# Minibinder design against a Flavobacteriales ABC transporter permease

Target sequence: MKLKEDDIINIHHYLPHREPMLMVDYILELTEEKVVTSFKITDDNIFVHNNKLVEAGLIEHSAQTCSSILGQSFFEGPDIETKVIGFITNIKKIEIFSLPKVGDEITSRASLISQYENICNIFCETFNHDELIIRAEINLFIQKVQQ

Starting minibinder: GEKDFALMPTGPYYYQIFLFEKDENGSIEVSEPENEEELEEALEKVKADKKYLKNFLKILEAQLKNLKEIKEEFDTEFIEEQIEFIEDLIKRLK

A model of the two together, with the target as the first chain:
Amino acid sequence: MKLKEDDIINIHHYLPHREPMLMVDYILELTEEKVVTSFKITDDNIFVHNNKLVEAGLIEHSAQTCSSILGQSFFEGPDIETKVIGFITNIKKIEIFSLPKVGDEITSRASLISQYENICNIFCETFNHDELIIRAEINLFIQKVQQ
Amino acid sequence: GEKDFALMPTGPYYYQIFLFEKDENGSIEVSEPENEEELEEALEKVKADKKYLKNFLKILEAQLKNLKEIKEEFDTEFIEEQIEFIEDLIKRLK
Repeated sequence: MKLKEDDIINIHHYLPHREPMLMVDYILELTEEKVVTSFKITDDNIFVHNNKLVEAGLIEHSAQTCSSILGQSFFEGPDIETKVIGFITNIKKIEIFSLPKVGDEITSRASLISQYENICNIFCETFNHDELIIRAEINLFIQKVQQ
Repeated sequence: GEKDFALMPTGPYYYQIFLFEKDENGSIEVSEPENEEELEEALEKVKADKKYLKNFLKILEAQLKNLKEIKEEFDTEFIEEQIEFIEDLIKRLK
């Protein structure tokens, strides 16, 4: 199923994270191999210090963005009750160029590079307006859990 | 200089401790502790900065709570291992 721009995705169905650890506001685009997310930096965010989102918050946002691509791609057959969880097994490369501040709205784009068995390699870039602020290539381990 | 670092608990599905190094252009490169000695050194640096430690513990405790909630739905060996690791980090930092 492809999502349209005017459809609202219930983020709670794609990510198990809840406040205060939920670091994605919207999924704007989602296919089997790509996702686009947005997130607004608010002053009450647990990762905000001195008016800026710290490195850990930016990495967490990127990881959640990457994980959300897996929520759709790994549903199997008619048993939609089976959930797929992705967790970072290692970081191949992360570069942080700047930190966003309270009031900024950041946009992330992640692409599935490859998958072998339960390991997915995903590339993610995040922009604050037109400025690239983080670039990440990470491996996620996929675990299927039946509810 | 010396490496600037942060121990960064990320997400309830994983934890990774990251070392941050600033390069010549002011960009931050991220890596992981390669062994227990590097992890212990990073933890000591966290403990030496009271303001940083307080926030780090707040994040760890939020992550632990979230992992325990997830465990109720996804009771796996990996989730249990993550809970134990975070509990150990909190204990070592307090």

All structures and binding effects described here were predicted by computation, and none were measured.

## Round 1: E32→M

Binder E32, on strand 3, only grazed target N90 and I91. Replacing it with methionine left predicted affinity essentially unchanged, and the starting design remained the parent. M32 brushed target T89 and N90, while binder N55 lost its hydrogen bond to target H49. Position 32 probably lay too far out for a hydrophobic side chain to bury much surface.

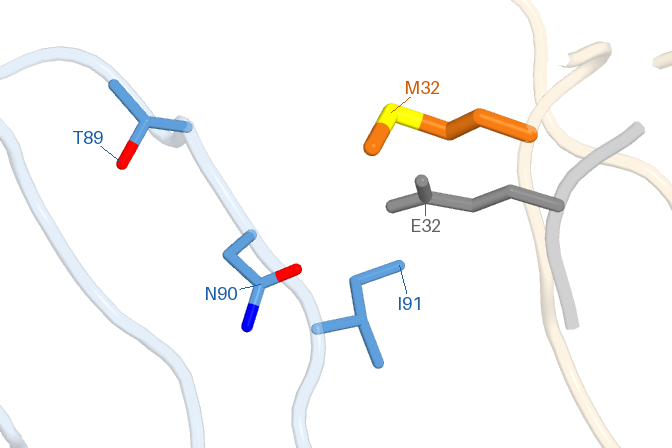
E32→M is shown near target T89, N90 and I91, with the old side chain gray, the new one orange and target residues blue. In every panel, a dashed line is a polar contact in that particular model; the text follows the consensus of the predictions, so the two can differ.

## Round 2: P12→G, F20→M and I28→V

Binder loop residue P12 rested on target H17, F20 on strand 2 contacted target E55 and I59, and I28 on strand 3 made a backbone hydrogen bond with target I96. The modelled interface improved, and this design became the parent.

V28 kept the backbone bond and also packed against I96, M20 retained E55, and G12 skimmed target G86. Binder T10 gained a backbone hydrogen bond to target E60. A more flexible loop or a closer strand fit could have helped, but the changes were not tested separately.

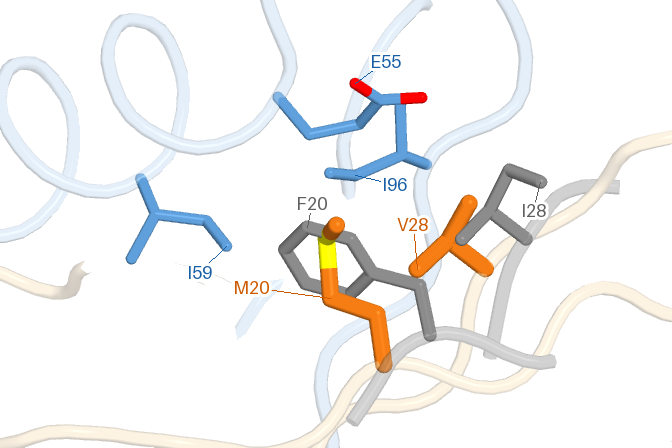
I28→V and F20→M are shown with target E55, I59 and I96.

## Round 3: Y14→R and F74→L

In the parent, binder loop residue Y14 had no persistent target contact, whereas binder F74 lay against target K83, I85 and V145. The pair gave a predicted loss and was dropped. R14 found no steady partner either. L74 kept K83 and V145 but exchanged I85 for the target's own F74. Reduced cover of I85 may have mattered, although the arginine could also have been responsible.

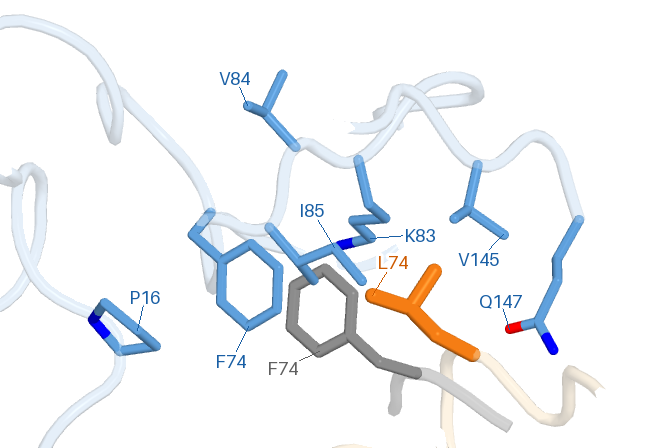
Binder F74→L is shown among target F74, K83, I85 and V145.

## Round 4: N55→R

On binder helix 2, N55 both packed against target H49 and hydrogen-bonded to it. Arginine was predicted to strengthen binding and was carried forward. R55 still lay against H49 but lacked the hydrogen bond, and binder Q63 lost contact with target M21. This single change earned the predicted gain, yet the contacts do not explain it.

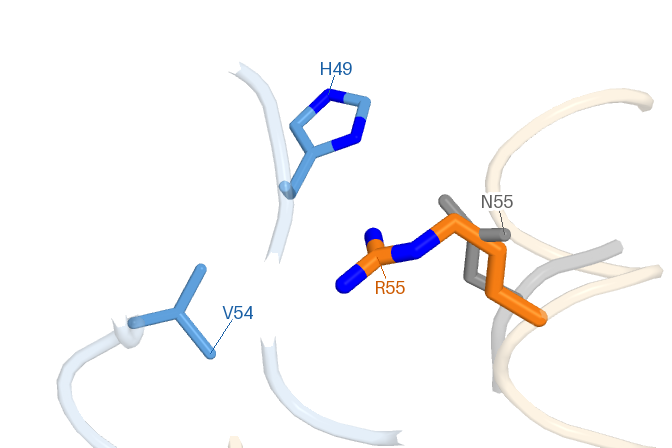
N55→R is shown beside target H49 and V54.

## Round 5: A6→D and F74→V

Binder A6, on strand 1, had no stable partner, while binder F74 covered target K83, V84, I85 and V145. Predicted binding stayed about level, so the parent was kept.

D6 sat near the like charge of target E55, V74 retained I85 and V145, and binder M8 gained contact with target I59. Opposing effects may have cancelled. In this setting, an aromatic ring at position 74 appeared dispensable.

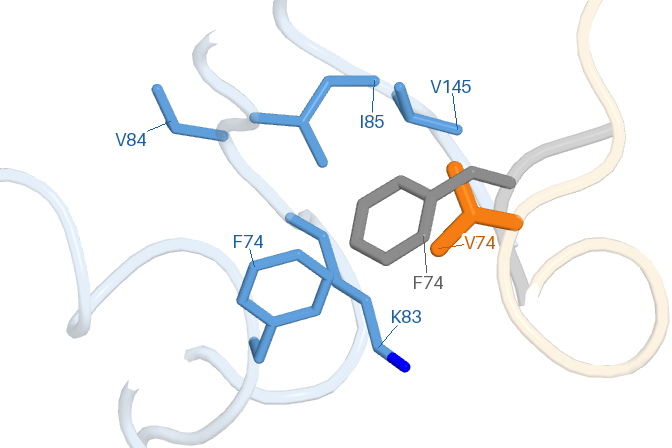
Binder F74→V is shown with target F74, K83, V84, I85 and V145.

## Round 6: V30→L and A62→G

Binder V30, on strand 3, contacted target I59 and I94, and A62 on helix 2 lightly touched target P20, M21 and I46. Predicted affinity increased, making this the new parent.

The binder shifted, placing L30 against target I91 and I94, with G62 still grazing P20 and M21. Binder M8, T10 and Y13 picked up target I59, I88 and P16, respectively, while binder F18 and F74 gave up contacts. The longer leucine and smaller glycine may together have allowed a better seating.

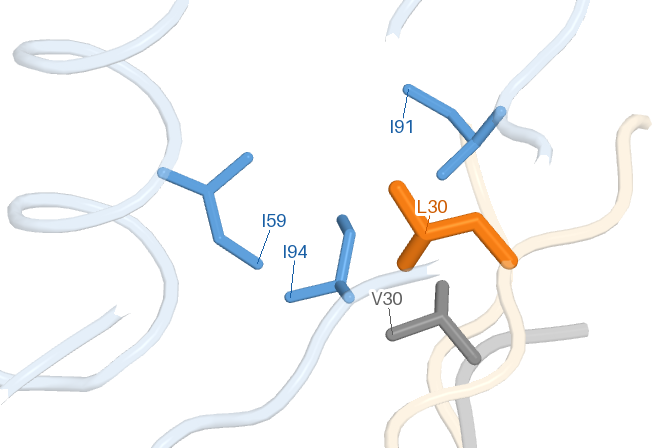
V30→L is shown among target I59, I91 and I94.

## Round 7: T10→K

Binder T10 sat in a loop against target I88. With lysine there, the modelled interface deteriorated, and the change was rejected. K10 only skimmed target I88 and T89. On binder helix 2, K65 came away from target P20, and E69 and E73 from target R18, the latter losing a salt bridge. A long, charged side chain probably suited hydrophobic I88 less well than compact threonine did.

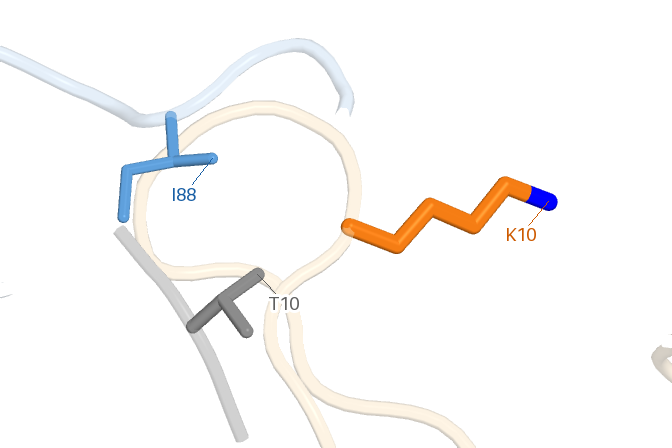
T10→K is shown beside target I88, with the old binder overlaid on the new pose.

## Round 8: S27→K and Q63→K

Binder S27, on strand 3, made glancing contact with target I94 and E95, and Q63 on helix 2 rested on target M21. The two lysines were predicted to weaken binding and were not kept.

K27 formed a salt bridge with E95 and contacted target F97, while K63 stayed on M21. However, binder K58, K65 and E69 lost their packing on target I46, P20 and R18. Those losses along the helix may have outweighed the new charge pair.

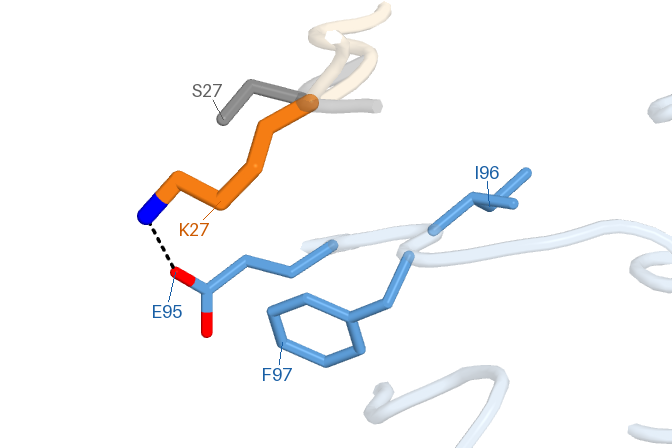
S27→K is shown with target E95, I96 and F97, with the old binder overlaid on the new pose.

## Round 9: M20→V and E73→A

Binder M20 lay against target E55. On helix 2, E73 made a salt bridge with target R18 and a backbone hydrogen bond to target Q147. A large predicted loss followed, and the parent stood. The variant could not be placed reliably on the target, so its contacts are unknown. Valine has less reach than methionine and alanine cannot form a salt bridge, so either change could have contributed.

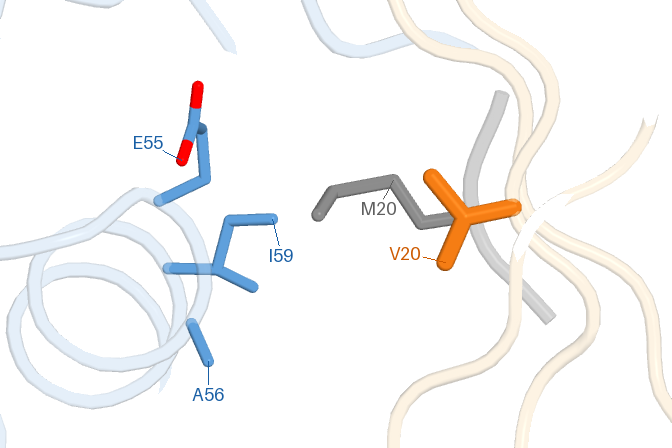
M20→V is shown near target E55, A56 and I59.

## Round 10: K22→P and N66→Q

Binder K22, on strand 2, formed a salt bridge with target E55. N66, on helix 2, hydrogen-bonded to the backbone of target R18 and touched target M21. Predicted affinity decreased sharply, and both changes were discarded.

The pose moved. P22 had no lasting contact, and Q66 packed on target H17 and M21 without the hydrogen bond. Binder G26 and V28 lost their backbone bonds to target I96 and I94. Proline lacks both a charge and a backbone NH, so it may have unsettled the strands, though its effect was not isolated.

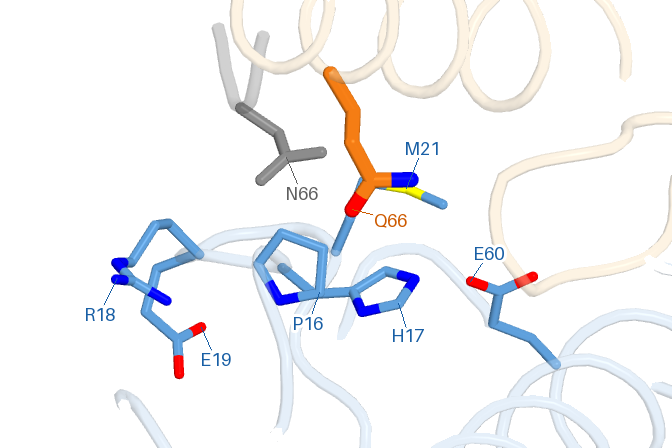
N66→Q is shown beside target H17, R18 and M21.

## Round 11: P9→M and G62→F

Binder loop residue P9 contacted target M21, and G62 lay just within reach of target P20 and M21. The modelled interface deteriorated, leaving the parent in place.

M9 kept M21 and made backbone hydrogen bonds to target H17 and E60, while F62 packed on P20. Meanwhile, binder Y13, R55 and K58 lost target I85, H49 and I46, respectively. The added bulk may have made local contacts at the expense of the wider fit.

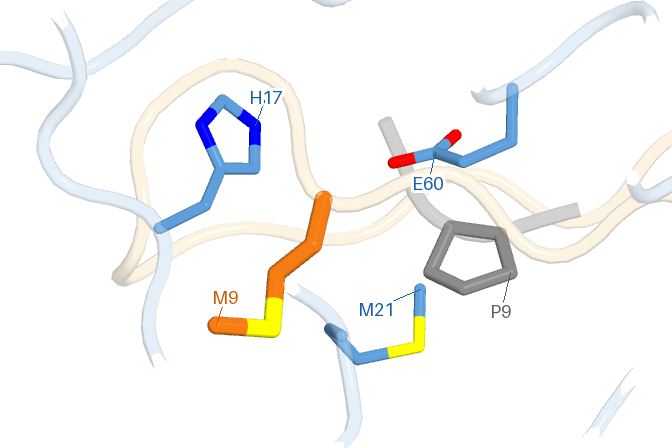
P9→M is shown with target H17, M21 and E60.

## Round 12: L30→R

Binder L30 was nestled against target I91 and I94. Arginine was predicted to weaken binding greatly and was rejected. R30 hydrogen-bonded to the backbone of I91 but packed on neither isoleucine, although binder F74 regained target I85 and V145. The likely cost was putting a charge on a hydrophobic patch that had accommodated both valine and leucine.

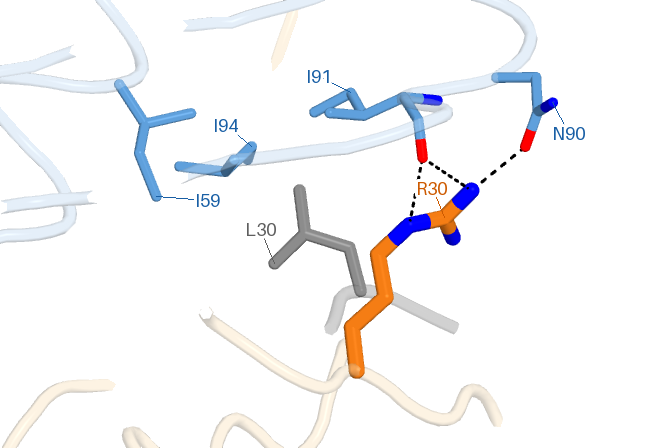
L30→R is shown among target I59, N90, I91 and I94.

## Round 13: P9→Y and I59→Y

Binder P9 rested on target M21, and binder I59, on helix 2, on target F47. The result was a predicted loss, so neither tyrosine was retained.

In a shifted pose, Y9 met target H17, and Y59 left F47 for target P20 and M21. Binder Y13 lost target P16 and I85, and R55 lost target H49. As in round 11, larger side chains may have displaced the binder, but the partner change again obscured the role of position 9.

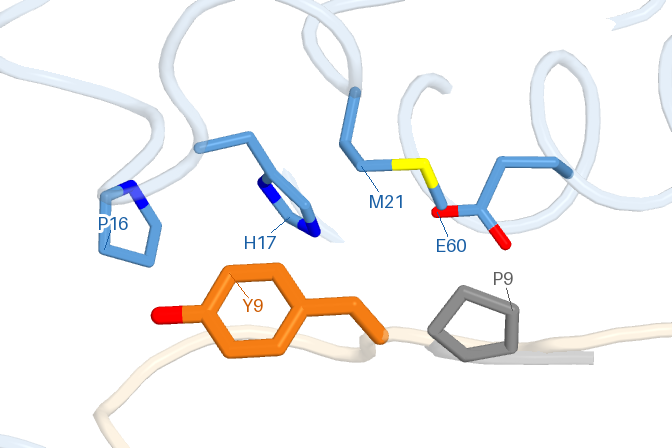
P9→Y is shown near target P16, H17, M21 and E60.

## Round 14: T10→D and G12→R

Binder T10 packed against target I88, and the backbone of G12 hydrogen-bonded to target H17. Predicted affinity decreased, and the parent was unchanged.

D10 only brushed I88 and target E60, R12 lacked the H17 bond, and binder Y14 lost target F87. Together with round 7, this suggested that charge of either sign fitted poorly at position 10, although R12 may have shared the cost.

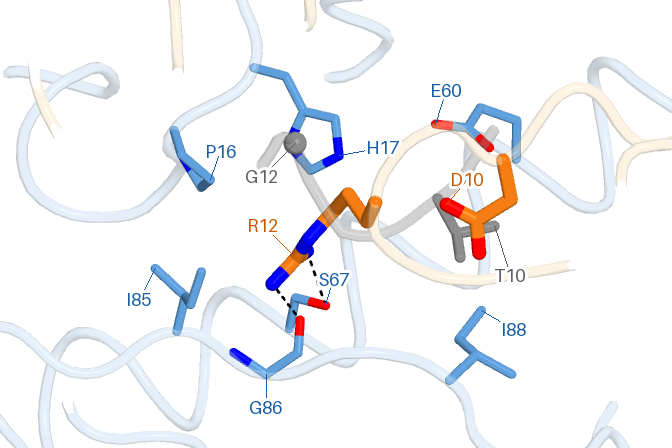
T10→D and G12→R are shown with target H17, E60, G86 and I88.

## Round 15: Q63→A and N66→E

Binder Q63 and N66 both touched target M21, and N66 also bonded to the backbone of target R18. This pair produced a predicted gain and became the parent.

E66 preserved the hydrogen bond and M21 contact while adding packing against R18, whereas A63 barely reached M21. Binder P9 gained packing and a backbone bond with target H17, and A6 met target A56. Glutamate plausibly suited the positively charged R18, though no salt bridge was seen and the smaller alanine may also have helped.

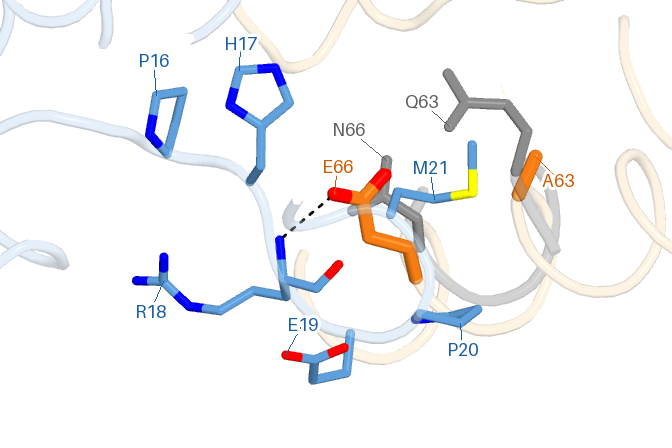
N66→E and Q63→A are shown beside target H17, R18, P20 and M21.

## Round 16: L53→A and T76→I

Binder L53, on helix 2, had no regular target contact, and loop residue T76 touched target Q147. The modelled interface neither improved nor deteriorated appreciably, and the parent stayed. A53 remained out of contact, while I76 moved to target K83, apparently trading one peripheral contact for another.

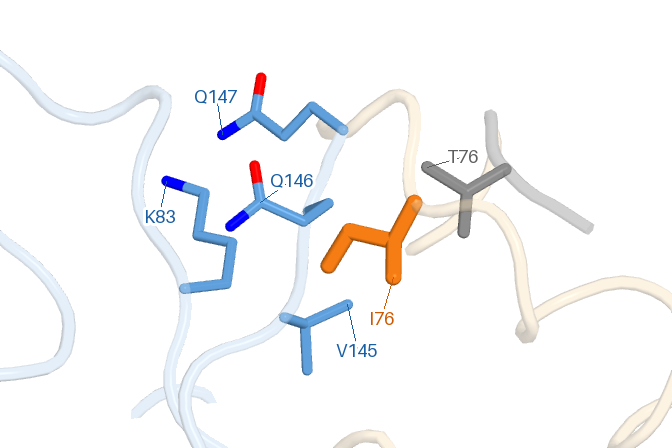
T76→I is shown near target K83, V145 and Q147.

## Round 17: Q16→E, G26→L and V28→L

Binder Q16, on strand 2, lay on target F87 and hydrogen-bonded to the backbone of target I88. G26 and V28 made backbone bonds with target I96 and I94, respectively, and V28 packed on both. The three changes gave a large predicted loss and were dropped.

E16 had no steady partner, and L26 lost the I96 bond. L28 kept the I94 bond and packed on I96 and target E55. Glutamate lacks glutamine's side-chain hydrogen-bond donor, and the leucines may have crowded the paired strands, but the individual costs are unknown.

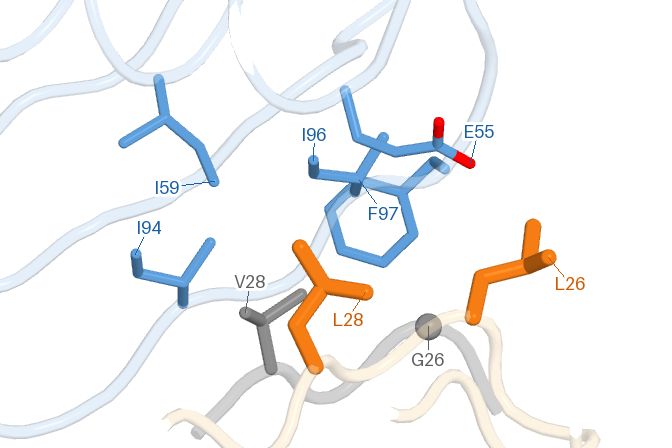
V28→L and G26→L are shown with target E55, I94, I96 and F97.

## Round 18: G12→D and E66→I

Binder G12 made a backbone hydrogen bond to target H17, while E66 bonded to the backbone of target R18 and packed on R18 and M21. Predicted affinity decreased steeply, and the parent was retained.

D12 contacted target P16 and formed a backbone bond with target G86, but both G12's and P9's bonds to H17 disappeared. I66, which has no polar side-chain group, made no stable contact. Either change could have loosened the hold on this target loop.

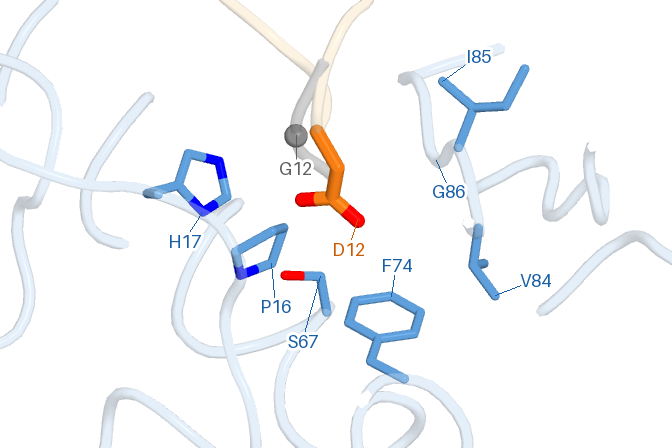
G12→D is shown among target P16, H17, I85 and G86.

## The final design

The best design came from round 15 and carried P12→G, F20→M, I28→V, V30→L, N55→R, A62→G, Q63→A and N66→E. Its interface was modelled with confidence, and its predicted binding was far better than that of the starting design.

Final sequence: GEKDFALMPTGGYYYQIFLMEKDENGSVELSEPENEEELEEALEKVKADKKYLKRFLKILEGALKELKEIKEEFDTEFIEEQIEFIEDLIKRLK

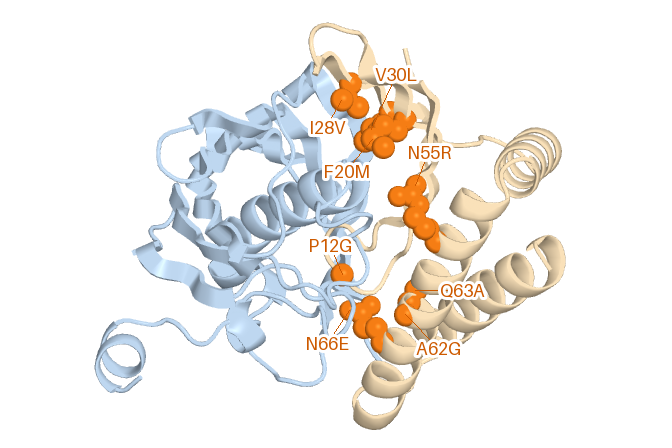
The final complex is shown with the target pale blue, the binder pale orange and side chains that differ from the start as orange spheres.

## What the predictions favor

Along the target's I91–I96 stretch, the predictions favored backbone pairing through binder G26 and V28, with aliphatic side chains at 28 and 30. Position 30 suited leucine against target I59, I91 and I94. Nearby, binder M20 and K22 supplied packing and a salt bridge at target E55.

At target H17–M21, the favored arrangement had binder P9 and G12 making backbone bonds to H17, small residues at 62 and 63, and glutamate at 66 bonding to the R18 backbone. Target I85, F87 and I88 were covered by binder Y13, Y14, F18 and uncharged T10, with Q16 adding a hydrogen bond. Binder R55 was preferred over asparagine beside target H49, next to binder I59 on target F47.

The clearest things to avoid were arginine at 30 and lysine at 10, each tested alone. Evidence from combined changes also argued against bulk at 9, 12, 26 and 62, proline at 22, and losing the hydrogen bond at 66. New salt bridges or hydrogen bonds often failed to improve predicted binding when existing packing was lost.